Researcher: A phenylalanine sits among the leucines and isoleucines of a largely helical site on our target, a DUF4393 domain-containing protein. The target's sequence is: MGDNRNKIQQIIEPAVGPVMDMVTGIVLDGTAGILVPGVGNLILSYKQQRSEKNLENFISQIVEKQDEFNEKLNKLDLEKLELITKHYFGIVTDYVLDVKQKEKIKYMVDGYLYLTDWEDIKEDLVLMYYDTLEELNLLDIIVLKSRTYKYAYDEENNKILNSLLPGQLHLILEKLHRMGLVDSKNSKIMDDNLQNIMQYLQDVEKQKKNTKLKLKRVSLNDSYSLTSYGKNFLEFFLEEYRK

The starting minibinder, 68 residues long, is: MSEEEEEEVREVFDEEFDKYMEKFKEKLDKKVKGLSPALKNTLYKKMYKFLKNKFEQKFPKILEELKK

This is the structural model for those sequences.
């Protein structure tokens, strides 16, 4: 038993120990990952370390905001405190582990802090917000922000937005529309026109007097405005949109 | 290799992983020392699960090395 266990440990320790030391350094100390030769070729590439680097970023932001976290959590009753710190913190951590653009981690932390202010947390809505954030690129978020009055005061975002080709902007706006974050004015006009055509045809078939078909023109350059969901999404994740 | 030998390999692997997770926890606790205990506990549980799942992929390769 002792000799066999020692032989097993001599194989296992080099496969676990050096790799764990490296991962600890990445997650907690922010060190760059390096190749680690060992049993089973336990090498971590830069791409394979994304979740560890995301965790480092996440922990750093929580530490930076720890006074705010502690203040907000100290105000909660026991039931809500347990829900926030166990269930929702666990959910947010899962989104952080998989995020491709580390700049979103700030939004994920800020949204989590905002949850502590809610009187009644609706889990399905929280999941919708985090799923929506996961689907958006940073450029999509800049375009979404451009549909608010506060856009005029963000010169860096304005420079990025103004560098977009019209086709690129159109693709992003269509994505935001499909996700329910913005409404297309032309889509609304076309829906209204269809209803007016259907009502007109019904009136003509009934032989009603003074029937008139009124149609609105669509614009060659469509315009998009925020939906209620789009406004609430920005409020949830971005502190500058909260009242 | 016998089933008993494979189970001993599992025990040693889990013990080595947990040994290094204790070192990880000590560093984590120092880094987040000002954070509430509830958040620390949830954070550690998530990191343990994440790291354990990552290392479980290595266990079959370790068994192959020991069979040689």
């Amino acid at each position: 038993m002792g000799d066999n266990r020692n032989k097993i440990q001599q194989i296992i320790e080099p496969a676990v120990g050096p790799v764990m030391d490296m991962v600890t350094g990445i997650v907690l100390d922010g060190t760059a990952g390096i190749l680690v030769p060992g049993v089973g070729n336990l090498i971590l590439s830069y791409k394979q370390q994304r979740s560890e680097k995301n965790l480092e970023n996440f922990i750093s932001q929580i530490v930076e905001k720890q006074d705010e976290f502690n203040e907000k959590l100290n105000k909660l009753d026991l039931e809500k405190l347990e829900l926030i710190t166990k269930h929702y913190f666990g959910i947010v951590t899962d989104y952080v582990l998989d995020v491709k653009q580390k700049e979103k981690i700030k939004y994920m932390v800020d949204g989590y802090l905002y949850l502590t202010d809610w009187e009644d947390i609706k889990e399905d809505l929280v999941l919708m917000y985090y799923d929506t954030l996961e689907e958006l690129n940073l450029l999509d978020i800049i375009v979404l922000k451009s549909r608010t009055y506060k856009y005029a005061y963000d010169e860096e975002n304005n420079k990025i937005l103004n560098s977009l080709l019209p086709g690129q902007l159109h693709l992003i706006l269509e994505k935001l529309h499909r996700m329910g974050l913005v409404d297309s004015k032309n889509s609304k006009i076309m829906d209204d026109n269809l209803q007016n055509i259907m009502q007109y045809l019904q009136d003509v078939e009934k032989q009603k007097k003074n029937t008139k078909l009124k149609l609105k023109r669509v614009s060659l350059n469509d315009s998009y405005s925020l939906t209620s969901y789009g406004k609430n999404f920005l409020e949830f994740f971005l502190e500058e949109y909260r009242k | 290799m016998s089933e008993e030998e494979e189970e001993e390999v599992r025990e040693v692997f889990d013990e080595e992983f947990d040994k290094y997770m204790e070192k990880f926890k000590e560093k984590l606790d120092k880094k987040v020392k000002g954070l509430s205990p509830a958040l620390k506990n949830t954070l550690y549980k998530k990191m343990y699960k994440f790291l354990k799942n990552k290392f479980e992929q290595k266990f079959p390769k370790i068994l192959e090395e020991l069979k040689k």

Modeller: That is the target's F89, and the binder's second helix lies against it. Every structure and change in binding here is computed, not measured. Each variant is compared with the parent, the best design so far.

Researcher: Do the binder edits K31L, F50K, F55M and K58W together damage the interface?

Modeller: Yes, binding likely suffers badly, and no reliable pose emerges. In the parent, K31 hydrogen-bonds to the backbone of target L28, which leucine's side chain cannot do. F50 rests on target L55 and L97, a poor setting for a charge. Either loss could matter, but the edits are not separated.

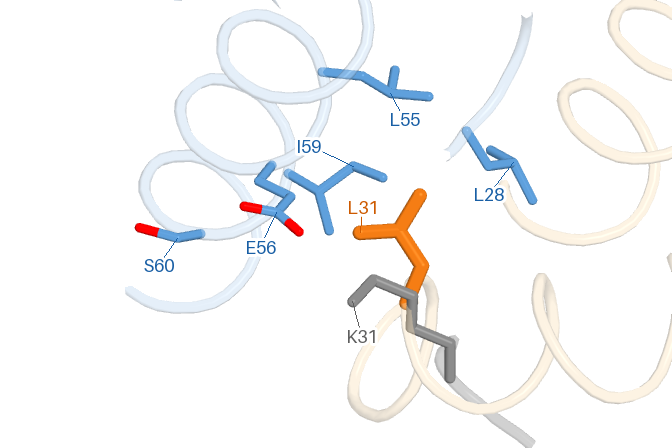
K31L near target L28 and I59, with the old side chain gray, the new one orange and target residues blue. Dashes in these pictures mark polar contacts in a single prediction; the description keeps to bonds found in a majority of the models.

Researcher: Is the variant with E16Y, K31W, T42W and K58L a poorer binder than the parent?

Modeller: Yes, far poorer in the prediction, with no trustworthy placement. Binder E16, K31 and T42 hydrogen-bond to target Q9, L28 and T85 respectively. Large rings may crowd those sites, though no single edit can be blamed.

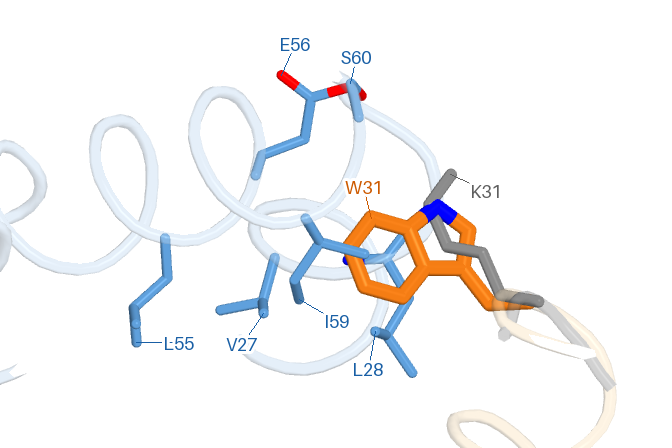
K31W laid onto the parent's pose, near target V27, L28 and I59.

Researcher: Would L39M disrupt binding?

Modeller: Yes, severe disruption is predicted, and the pose becomes uncertain. Binder L39, early in the second helix, nestles against target L73, T85 and F89. Methionine is also hydrophobic but is unbranched and more flexible, so I infer that this pocket needs leucine's particular shape.

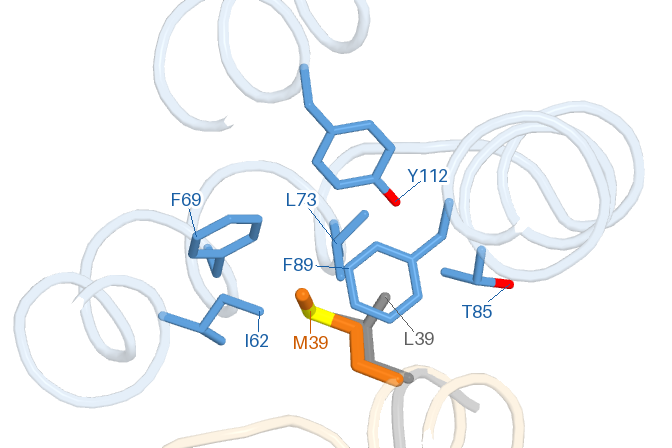
L39M laid onto the parent's pose, near target L73, T85 and F89.

Researcher: Is Q57G predicted to improve on the parent?

Modeller: No, it is roughly equal. Neither side chain at this second-helix position keeps a steady hold on the target, which probably explains the tolerance. A salt bridge appears between binder E8 and target R5, but the parent stays.

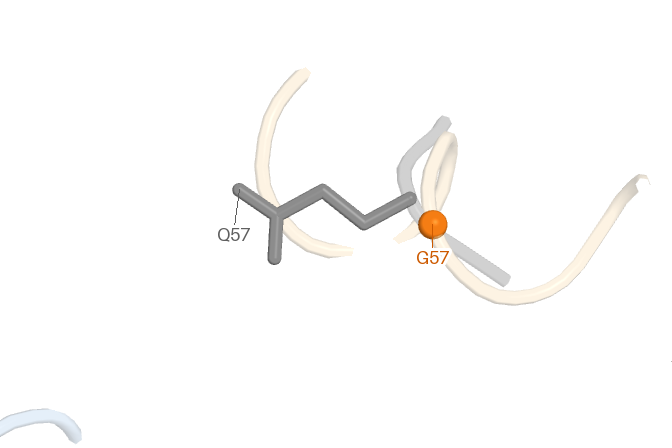
Q57G, with no target residue close enough to draw.

Researcher: What do F13Y, F17W, L39P and L43M do to binding?

Modeller: They weaken predicted binding sharply, leaving no dependable pose. Binder F13 and F17 cover target I12, V16 and M20, while L39 and L43 flank target F89. Proline removes the leucine shape at 39 and may distort the helix, though the other edits could contribute.

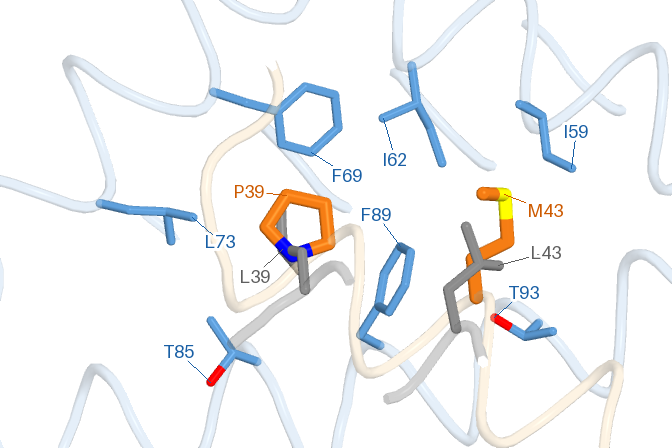
L39P and L43M laid onto the parent's pose, near target I59, L73 and F89.

Researcher: Do F13I, E16L, F24L and L35M harm the interface?

Modeller: Yes, binding likely suffers greatly, and the binder has no convincing position. Its first helix gives up the rings that meet target I12, V16, V27 and L28, plus the hydrogen bond to target Q9. Loop residue L35, against target I62, changes too. Smaller side chains may leave gaps, but the cause is unresolved.

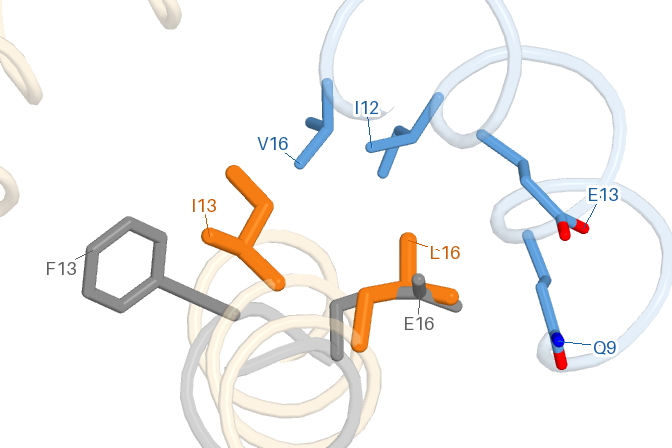
E16L and F13I near target Q9, I12, E13 and V16.

Researcher: Does K54I make a poorer binder?

Modeller: Yes, a much poorer one is predicted, without a settled pose. Binder K54, in the second helix, forms a salt bridge with target E52 and a hydrogen bond to the backbone of target Q48. Isoleucine's side chain offers neither, and this parent may depend on them.

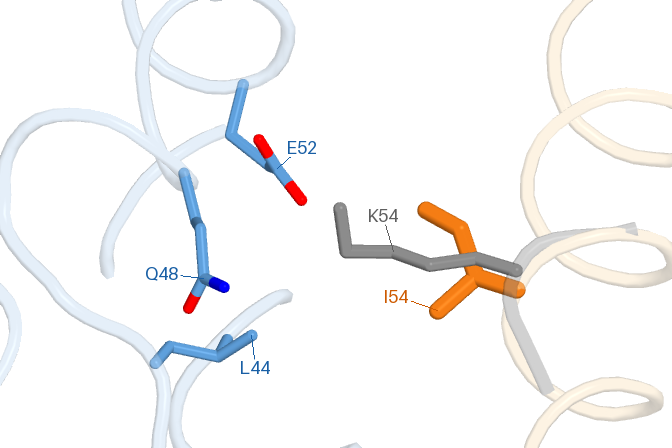
K54I laid onto the parent's pose, near target L44, Q48 and E52.

Researcher: Would Y20T disrupt binding?

Modeller: Yes, modelled binding is heavily disrupted, and the placement is unreliable. Binder Y20 lies on target G17 and M20. Glycine leaves room for a flat ring against the target's helix, and threonine is probably too short to fill it.

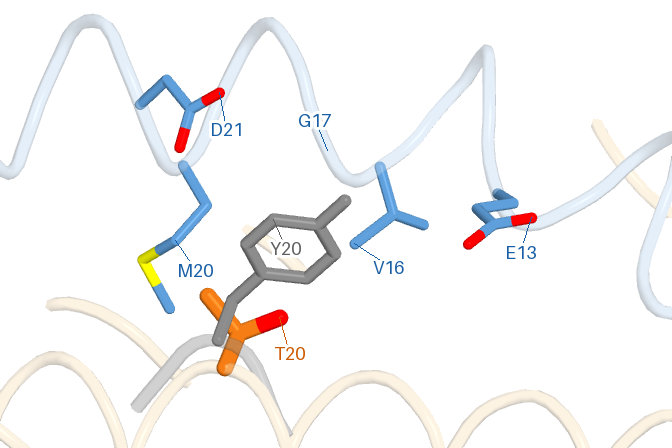
Y20T near target G17, M20 and D21.

Researcher: Are V12I, E15I, K61S and E65L expected to be an improvement?

Modeller: No, they come out about even. Binder I12 keeps valine's contacts, including target I8 and I12, and position 61 has no lasting contact either way. I15 loses the salt bridge to target R5, while L65 settles against target I11. Gains and losses may cancel, and the parent is retained.

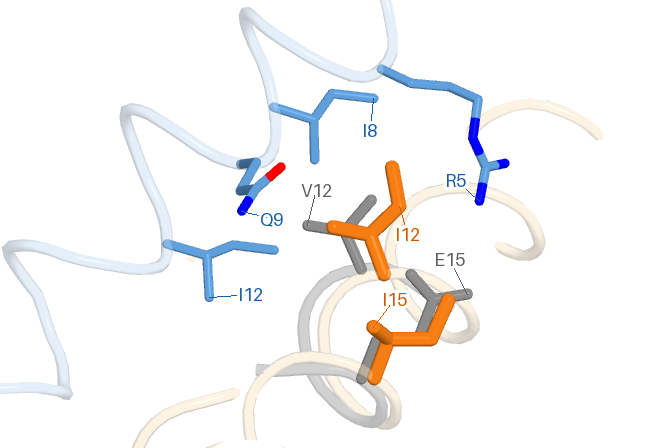
V12I and E15I near target R5, I8, Q9 and I12.

Researcher: What does F55N do to binding?

Modeller: It weakens it greatly in the model, and no clear pose remains. Binder F55 covers target V16, V19 and M20, a greasy patch that small, polar asparagine suits poorly. The variant containing F55M also fares badly, which fits a need for the ring without proving it.

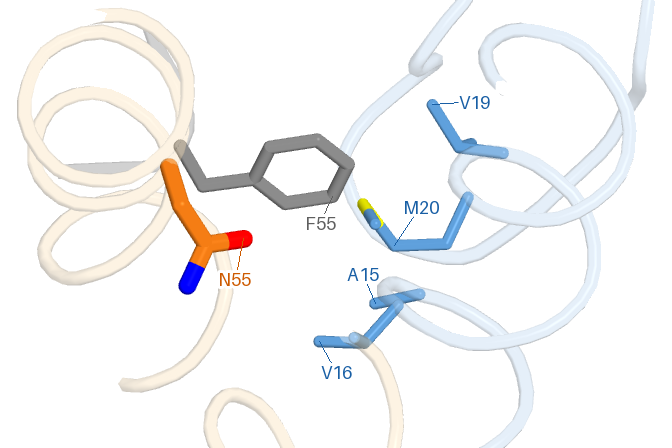
F55N laid onto the parent's pose, near target V16, V19 and M20.

Researcher: Do L28I, A38E, L43I and L66N damage the interface?

Modeller: Yes, binding likely suffers severely, with no credible pose. Binder L28 meets the target's own L28, A38 meets target T85, and L43 meets target I59 and F89. Isoleucine branches nearer the backbone and may fit worse, while asparagine puts polarity beside target I8 and I11. Their effects cannot be disentangled.

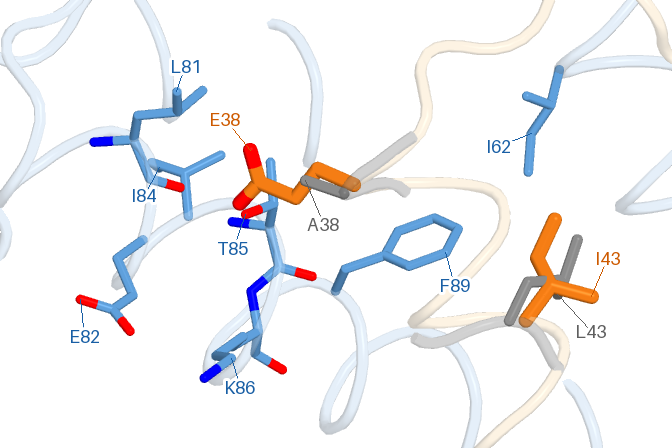
L43I and A38E laid onto the parent's pose, near target I62, T85 and F89.

Researcher: Is the S36H variant a poorer binder than the parent?

Modeller: No, it is predicted to be far better. In the binder's loop, serine offers only a backbone hydrogen bond to target N70. Histidine keeps that, lies against target L73 and L81, and hydrogen-bonds to target N74. A ring with polar nitrogens seems well suited to this mixed surface. Elsewhere, binder Y20 gains hydrogen bonds to target M20 and T24. S36H is carried forward.

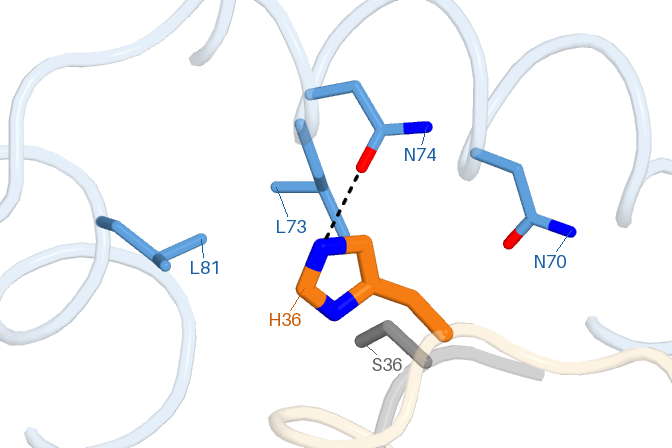
S36H near target N70, L73, N74 and L81.

Researcher: Would E16N, F17A, A38E and I62L disrupt binding?

Modeller: Yes, predicted binding is plainly worse. Binder N16 still bonds to target Q9, E38 still touches target L81 and T85, and F17 has no stable contact to lose in this parent. But L62 loses target I12, and binder K46 loses target T93 and D94. These shifts may contribute, though none is isolated.

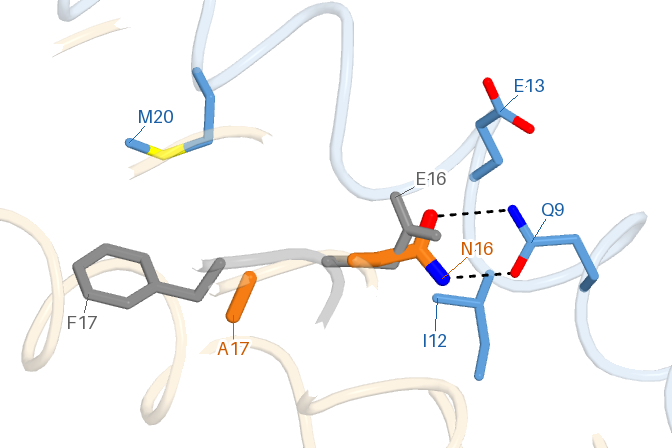
E16N and F17A near target Q9, I12, E13 and M20.

Researcher: Are Y20H, V32F, L39I and K58N predicted to improve on the parent?

Modeller: No, they are a large step backward, with no reliable pose. Histidine shortens the reach of binder Y20 toward target T24, phenylalanine adds bulk beside target V63, and asparagine may fall short of target V16 and L42. Isoleucine reshapes the fit against target F89. Positions 20 and 39 are suspects, given their earlier single edits.

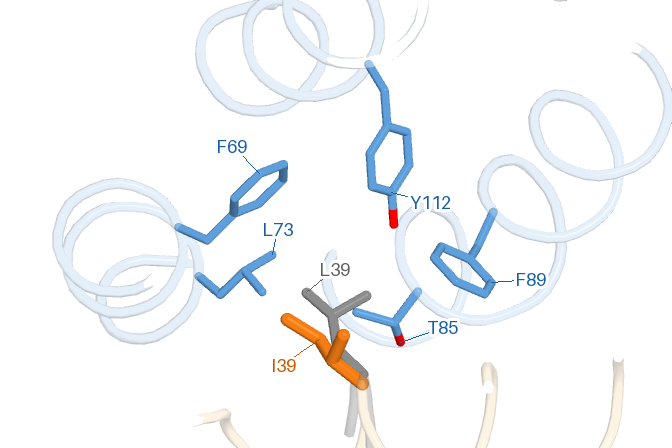
L39I laid onto the parent's pose, near target F69, L73, F89 and Y112.

Researcher: What does K27R do to binding?

Modeller: Nothing notable; predicted binding holds steady. Binder K27, on the first helix, only grazes target T24 and L28. Arginine rests on T24 and forms a salt bridge with target D29, but an exposed ion pair competes with water and may add little. The edit is not kept.

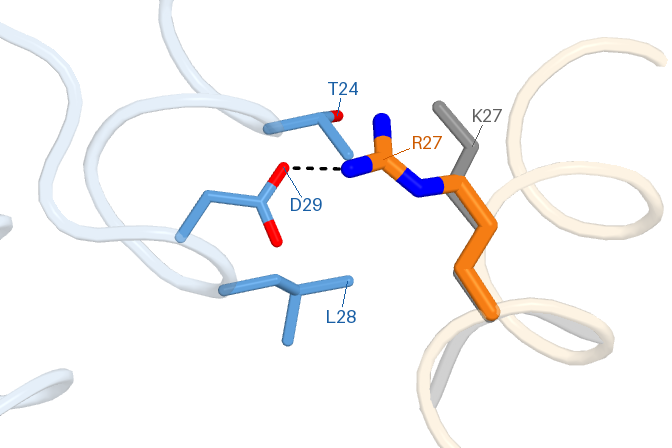
K27R near target T24, L28 and D29.

Researcher: Do T42A, K46E, M47L and K54I damage the interface?

Modeller: No, they likely bring a clear benefit, and all are kept. Binder L47 adds target I59 to its contact with target L55. A42 stays against target T85 and F89 without threonine's hydrogen bond. E46 still lies along target F89, G90 and T93, but now faces a like charge in target D94, and I54 gives up the bridge to target E52.

Better hydrophobic fit may outweigh those losses, but no edit can take the credit. K54I alone is predicted to be very harmful in the starting design, so its effect seems to depend on context, in a way the contacts do not explain.

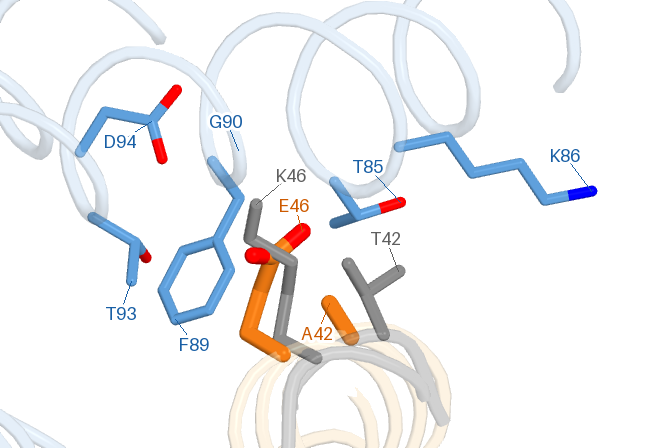
K46E and T42A near target T85, F89, T93 and D94.

Researcher: Which design is best overall?

Modeller: This one, carrying S36H, T42A, K46E, M47L and K54I. It is predicted to bind far better than the start, with a confidently modelled interface: MSEEEEEEVREVFDEEFDKYMEKFKEKLDKKVKGLHPALKNALYKELYKFLKNIFEQKFPKILEELKK

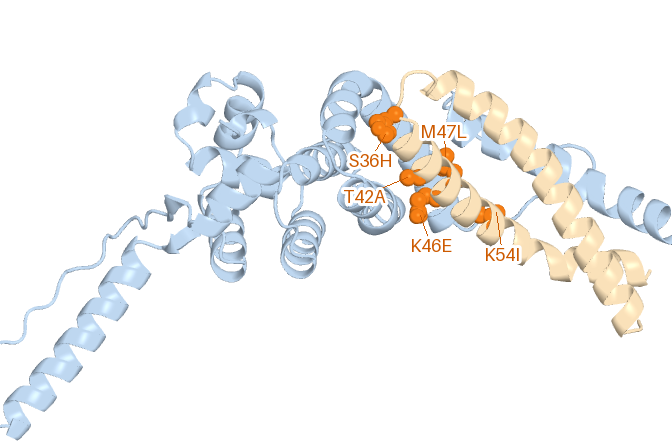
The final complex, with the target pale blue, the binder pale orange and side chains that differ from the start as orange spheres.

Researcher: What does this target want from a binder?

Modeller: The predictions favor closely fitted hydrophobic side chains. On the binder, that means leucine at 39 against target L73 and F89, tyrosine at 20 over target G17 and M20, and phenylalanine at 55 on target V16, V19 and M20. Histidine at loop position 36, reaching target L73, N74 and L81, gives the clearest gain. Binder F13, F24, L43, L47 and F50 extend the hydrophobic face, though their individual worth is untested.

The predictions argue against shrinking the rings at 20 and 55 or replacing L39, even conservatively. Salt bridges are less dependable: adding one at 27 changes little, and those at 46 and 54 can go in the right combination, although removing K54 alone is risky.